# Tuning a nanobody against tRNA uridine(34) hydroxylase

An arginine on a surface helix was the landmark of this site on the alphaproteobacterial tRNA uridine(34) hydroxylase, and all three CDRs of the starting nanobody reached it. Every structure and binding outcome here was estimated by computation, and none was measured.

Target sequence, possibly one domain of the enzyme: MLSVVALYYFAPISDPRTIRDPLFAFCERRGIKGTLLLATEGVNGTIAGTRAALEEVVAYIRSWDGFAAMEVKYSHADAMPFGKLKVRLKREIVTMGVEGIDPRSDVGHYVEPADWNALISDPETIVIDTRNNFEVQAGTFVRAINPETVSFRQFPAWFDAEADKLRAEGKSPKFAMFCTGGIRCEKATAYVRAQGFDEVYHLKGGILKYLEEVPPAESRWQGNCYVFDERELIGHGLELRKGTSA

Starting nanobody: QVQLQESGGGLVQAGGSLTLSCAVSGLTSSDKFLGWFRQAPGKEREFVAAILLINDKTYYTDSVKGRFTISRDNAKNTVFLQMNSLKPEDTAVYYCAATSKGFTLNVNAAKQFDYWGQGTQVTVSS

Co-folded model of the target and the binder:
Amino acid sequence: MLSVVALYYFAPISDPRTIRDPLFAFCERRGIKGTLLLATEGVNGTIAGTRAALEEVVAYIRSWDGFAAMEVKYSHADAMPFGKLKVRLKREIVTMGVEGIDPRSDVGHYVEPADWNALISDPETIVIDTRNNFEVQAGTFVRAINPETVSFRQFPAWFDAEADKLRAEGKSPKFAMFCTGGIRCEKATAYVRAQGFDEVYHLKGGILKYLEEVPPAESRWQGNCYVFDERELIGHGLELRKGTSA
Amino acid sequence: QVQLQESGGGLVQAGGSLTLSCAVSGLTSSDKFLGWFRQAPGKEREFVAAILLINDKTYYTDSVKGRFTISRDNAKNTVFLQMNSLKPEDTAVYYCAATSKGFTLNVNAAKQFDYWGQGTQVTVSS
Repeated sequence: MLSVVALYYFAPISDPRTIRDPLFAFCERRGIKGTLLLATEGVNGTIAGTRAALEEVVAYIRSWDGFAAMEVKYSHADAMPFGKLKVRLKREIVTMGVEGIDPRSDVGHYVEPADWNALISDPETIVIDTRNNFEVQAGTFVRAINPETVSFRQFPAWFDAEADKLRAEGKSPKFAMFCTGGIRCEKATAYVRAQGFDEVYHLKGGILKYLEEVPPAESRWQGNCYVFDERELIGHGLELRKGTSA
Repeated sequence: QVQLQESGGGLVQAGGSLTLSCAVSGLTSSDKFLGWFRQAPGKEREFVAAILLINDKTYYTDSVKGRFTISRDNAKNTVFLQMNSLKPEDTAVYYCAATSKGFTLNVNAAKQFDYWGQGTQVTVSS
């Protein structure tokens, strides 16, 4: 039985080059495959292996200065969903391309899956899917706006245009934002707040946590959730849905 | 604490140009906008222009669009208002302002700003 762990955490890494090779070796010795991205701002990735091996890697990352509180999300795979192990140095662990955004200091309010439906059902709430168009096409929340981006770097320009309209109309609405595991929303909600909007919320743990915790009968999710590995599509209860209709 | 000090006001003939400067200190990551407002005798303080600090996007009241330009220096410690094609109706005390709040284009825009300079007089003669 193979497990997949998705993780990200924003905390300072003074020199990612000093930890890249040891992390690669630690994972490789344990048969781990997948991708881990390292930057001065933190870590982001998805890796697969036996549950025991993954728990050792998670403990190793949590031993880094400032990383003890990193939360992770486990899910299931029938077969190894990655062909190789990559541990990459990056400028950003998720690329939005805006200087001065620091999700550690000013980020949207986290909303647990149990409270999400009430927020997004409010007609005064603007619901934004921060993922790219192909991901949104596989599934999204009822009422969610699709920015129709092809990369996350395009989100700021899209939001700038929406913000201009809202300011011209004299409006300052509530925003409910979400992505697959939450990392894009850390930066996206920080960007929305940097534009002076106060009521900015994002889904804690992302779509995946929602699909695991919210029963299908109560769910406002439509379709399946795209993931960036060979499983491709995940449904409620984190069930594999590759090859099924939305 | 945000501190703002305007300079560059004076007397100018209609059709002329003037550049106002505002020295800015004490900004934090919580501050969102810098702006210029003006107040003519007997009138309310009115919005002129604003710049969003995260991306330098600019906003203008309709009566100054195409004539006034708000900008910041590279060190981000001075905000400018370039005023071209000045009209007697532009005569006012001009204030530099800052806010950590949201900004909307409405009659209450001044109430959305937290910090204010002391103002600089601009007089446009006919």

That arginine was the target's R167. Numbering runs sequentially along each chain, without an antibody scheme. Each variant was built on, and compared with, the best design so far, called the template.

## CDR2 and the patch around the target's Y191

The mutation I54T had a strongly negative predicted effect. The binder's I54 had nestled against V98, G100, I101, Y191 and A194 of the target, whereas the threonine variant could not be placed reliably. A shorter, polar side chain probably covered this largely hydrophobic patch poorly.

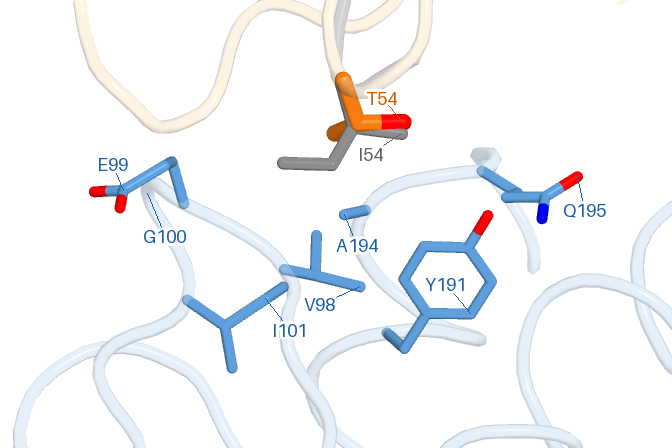
I54T laid onto the template's pose, with the old side chain gray, the new one orange and target residues, including V98, I101 and Y191, blue. The close-ups each come from a single predicted structure, whose polar contacts are dashed; the text goes by what most predictions agree on, which may be fewer bonds.

With I54F, the modelled interaction also became much weaker. No dependable binding mode replaced the isoleucine's packing. Hydrophobicity alone seemed insufficient, perhaps because a rigid ring did not fit the available space.

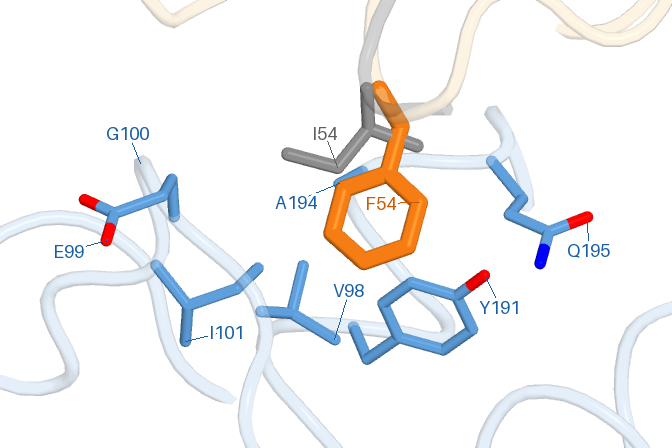
I54F overlaid on the template's pose beside the target's V98, I101, Y191 and A194.

The L52F variant was expected to be a far weaker binder. Leucine had rested against the target's Q195, and with phenylalanine the arrangement of the complex became uncertain. The extra bulk may have crowded the end of that helix.

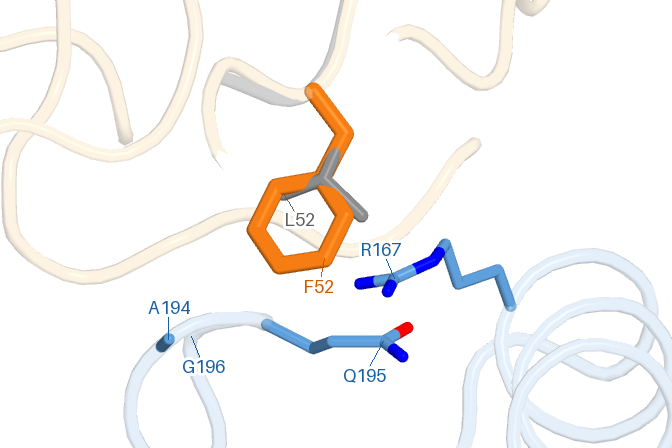
L52F placed on the template's pose near the target's R167, A194 and Q195.

## Charged partners of CDR1 and CDR2

K32D weakened the modelled interaction sharply. In CDR1, K32 had formed a salt bridge with the target's D106 while lying against A194 and G196. The variant had no convincing placement, plausibly because aspartate turned an attraction to D106 into a repulsion.

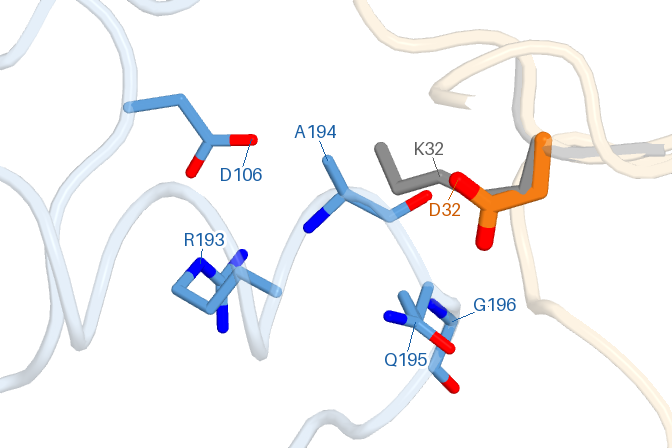
K32D laid onto the template's pose, with the target's D106, R193, A194 and G196.

For Y59L, the predicted effect was negative, though less severe. This CDR2 tyrosine had hydrogen-bonded to the target's D164 and R167 and leaned on the arginine. Leucine, which lacks a hydroxyl, kept only the packing.

Elsewhere, the binder's F33 left R167, its G102 and L105 lost their backbone bonds to the target, and its K32 came near the target's like-charged R193. The tyrosine may therefore have helped align the whole interface.

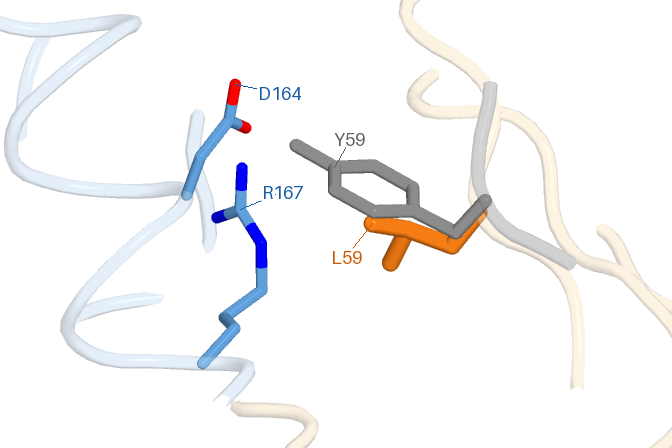
Y59L beside the target's D164 and R167.

## CDR3 around the target's R167

G102A was predicted to bind much more weakly. The glycine had made a main-chain hydrogen bond with the backbone of the target's G196, and the alanine variant gave no trustworthy complex. Even a methyl group might have obstructed that close approach, or disfavored a loop shape open to glycine.

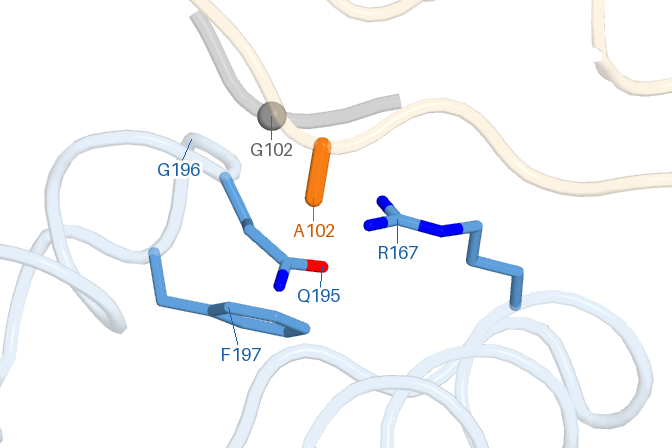
G102A with the target's R167, Q195, G196 and F197.

T104L made the modelled interaction stronger. Threonine had packed only against the target's G170, while leucine also reached R167 and K171. Arginine and lysine carry long hydrocarbon stems beneath their charges, which likely suited the larger nonpolar side chain. This variant became the template.

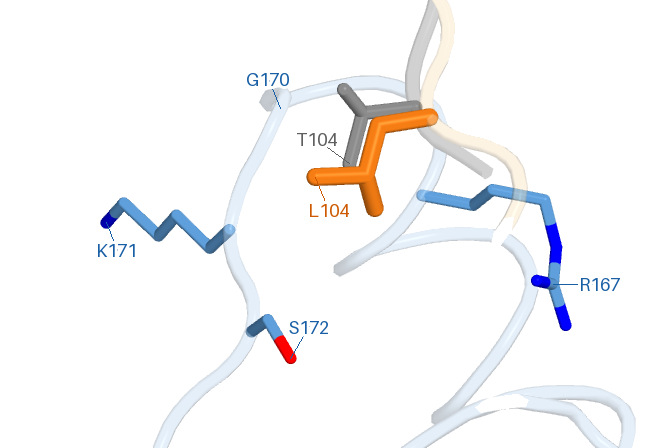
T104L next to the target's R167, G170, K171 and S172.

Next door, F103L had a positive predicted effect. F103 had hydrogen-bonded to the target's R167 through its backbone, whereas L103 packed against that residue.

The neighbors shifted as well. The binder's L104 let go of R167, its L105 traded packing on A168 for packing on R167, and its N106 gained contact with the target's E169, including a hydrogen bond to that backbone. The benefit may have come from the loop settling differently as a whole. The template now carried T104L+F103L.

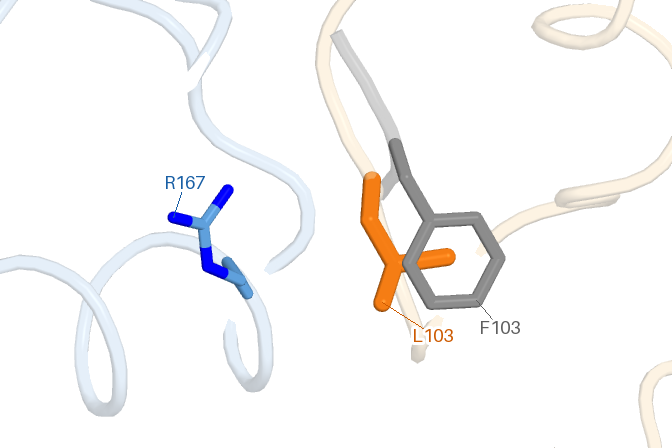
F103L alongside the target's R167.

## Polar side chains across the CDRs

The predicted effect of N55Y was strongly negative. In the template, this CDR2 asparagine hydrogen-bonded to the target's Y191. The variant was modelled in a different pose, with Y55 against the target's F26, A59, Y60 and S63, suggesting that the original site accommodated a ring poorly.

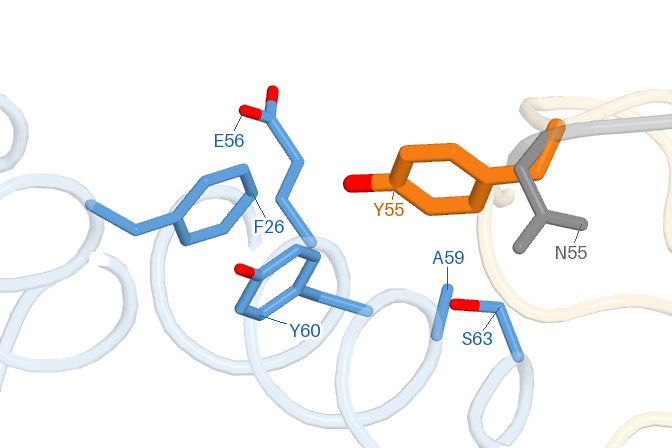
N55Y with the old binder laid onto the new pose, near the target's F26, A59, Y60 and S63.

K101R, in CDR3, left the modelled interaction far weaker. The lysine had only grazed the target's G196, yet the arginine variant could not be positioned with any certainty. Charge was conserved, and the contacts did not explain the loss.

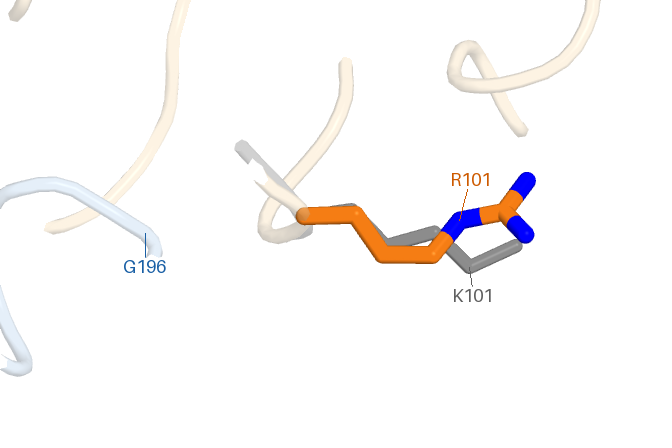
K101R overlaid on the template's pose by the target's G196.

With N55F, predicted binding was essentially unchanged. As with tyrosine, the bond to the target's Y191 gave way to a different pose, with the ring on F26, A59, Y60 and S63. The tie thus compared different binding modes and did not show that phenylalanine suited the original site. The contacts left it unclear why the two aromatics fared so differently. The template kept N55.

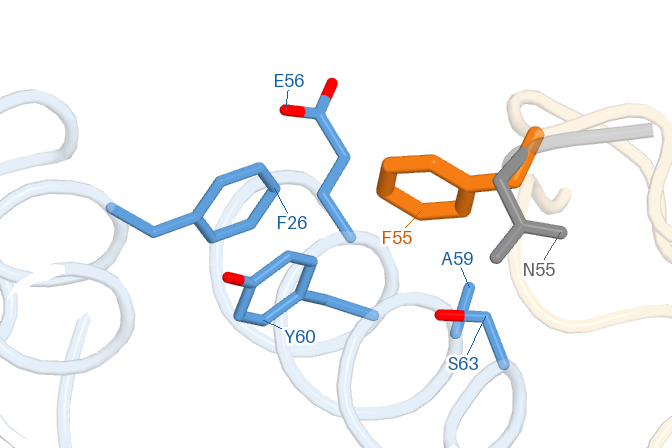
N55F with the old binder superposed on the new pose, beside the target's F26, A59, Y60 and S63.

K32L was expected to give a much weaker binder. Leucine could in principle have mimicked the lysine's packing on the target's A194 and G196, but not its salt bridge to D106, and no reliable complex emerged. Together with K32D, this pointed to a need for the positive charge.

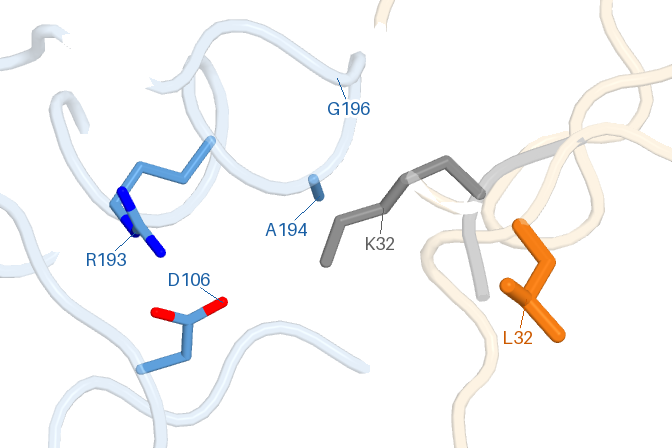
K32L placed on the template's pose among the target's D106, R193, A194 and G196.

## Nonpolar side chains along the two helices

L104D had a large negative effect on predicted binding. The CDR3 leucine had lain against the target's G170 and K171, while the aspartate variant found no well-defined position. A nearby lysine might seem to invite an acid, but this spot apparently favored nonpolar contact.

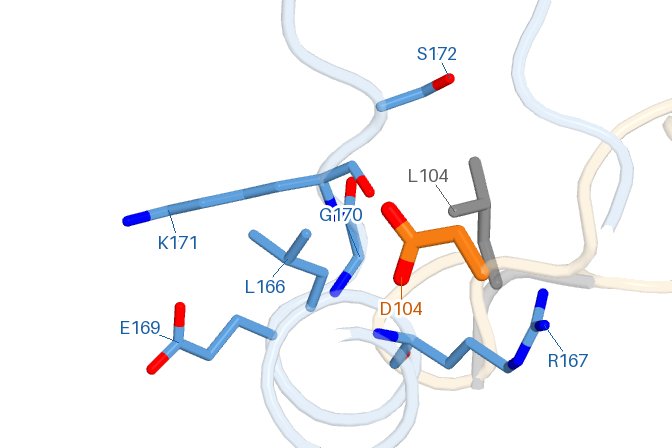
L104D laid onto the template's pose near the target's E169, G170 and K171.

Back in CDR2, I54M was about neutral for the modelled interaction. Methionine kept the target's Y191 and A194 and added Q195, but gave up V98, G100 and I101. The binder's L105 regained the target's A168, while N55 lost its bond to Y191 and N106 its hold on E169. A flexible hydrophobic chain seemed tolerable where threonine and phenylalanine had not been, but the template retained I54.

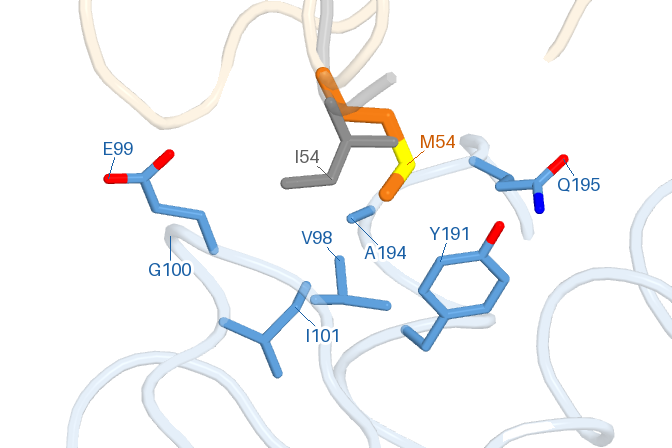
I54M among the target's V98, I101, Y191, A194 and Q195.

The modelled interaction became much weaker with L105Y. This CDR3 leucine had both packed against the target's R167 and shared a main-chain hydrogen bond with it. The variant's placement was unreliable, possibly because the larger ring disturbed that backbone pairing.

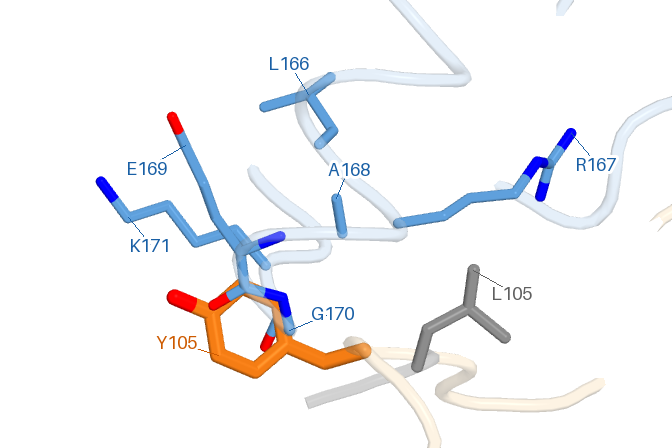
L105Y overlaid on the template's pose beside the target's R167, A168 and E169.

In CDR1, F33Y produced a far weaker predicted binder. Phenylalanine had packed against the target's R167. Tyrosine instead hydrogen-bonded to R167 and to the backbone of Q195, and rested on Q195 too. Meanwhile, the binder's N106 lost its packing on E169 and its bonds to the E169 and G170 backbone. The new hydrogen bonds apparently did not repay those losses and the cost of stripping water from a hydroxyl.

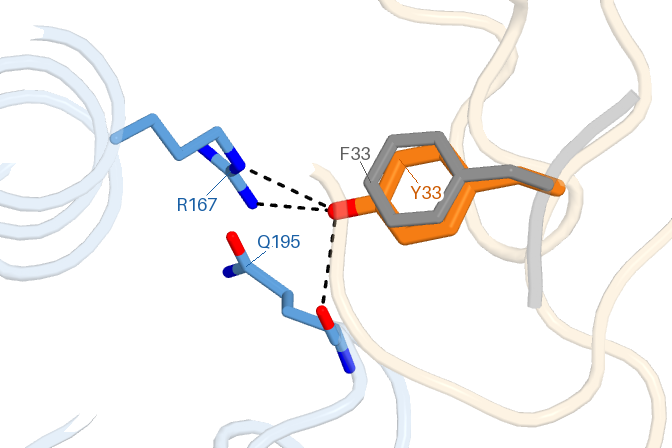
F33Y with the target's R167 and Q195.

## The interface as a whole

The best design was T104L+F103L. It was expected to be a much stronger binder than the starting nanobody, although its interface was predicted with only moderate confidence.

Final sequence: QVQLQESGGGLVQAGGSLTLSCAVSGLTSSDKFLGWFRQAPGKEREFVAAILLINDKTYYTDSVKGRFTISRDNAKNTVFLQMNSLKPEDTAVYYCAATSKGLLLNVNAAKQFDYWGQGTQVTVSS

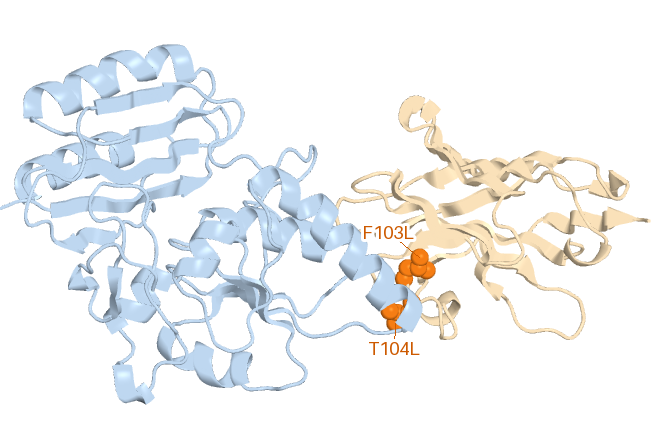
The whole final complex, with the target pale blue, the binder pale orange and the T104L+F103L side chains as orange spheres.

The predictions favored a binder that surrounded the target's R167 with F33, Y59, L103 and L105, with Y59 also hydrogen-bonding to it and to D164. In CDR3, they preferred leucine at 103 and 104, the latter lying along the target's G170 and K171. The binder's G102, L105 and N106 tied this loop to the target's backbone.

Across the rest of the site, the models favored a positive K32 facing the target's D106, a leucine at 52 against Q195, and isoleucine or methionine at 54 by Y191 and A194. The small, polar N55 preserved the original pose. The binder's K57 paired with the target's D164, but was never varied.

The changes to avoid, on these predictions, were removing the positive charge at 32, adding a hydroxyl at 33, replacing Y59 with leucine or K101 with arginine, and enlarging G102. Polar side chains at 54 or 104 and aromatic rings at 52, 54 or 105 were also disfavored. The modelled gains came from medium-sized aliphatic side chains in CDR3, packed around the target's arginine and the loop just beyond it.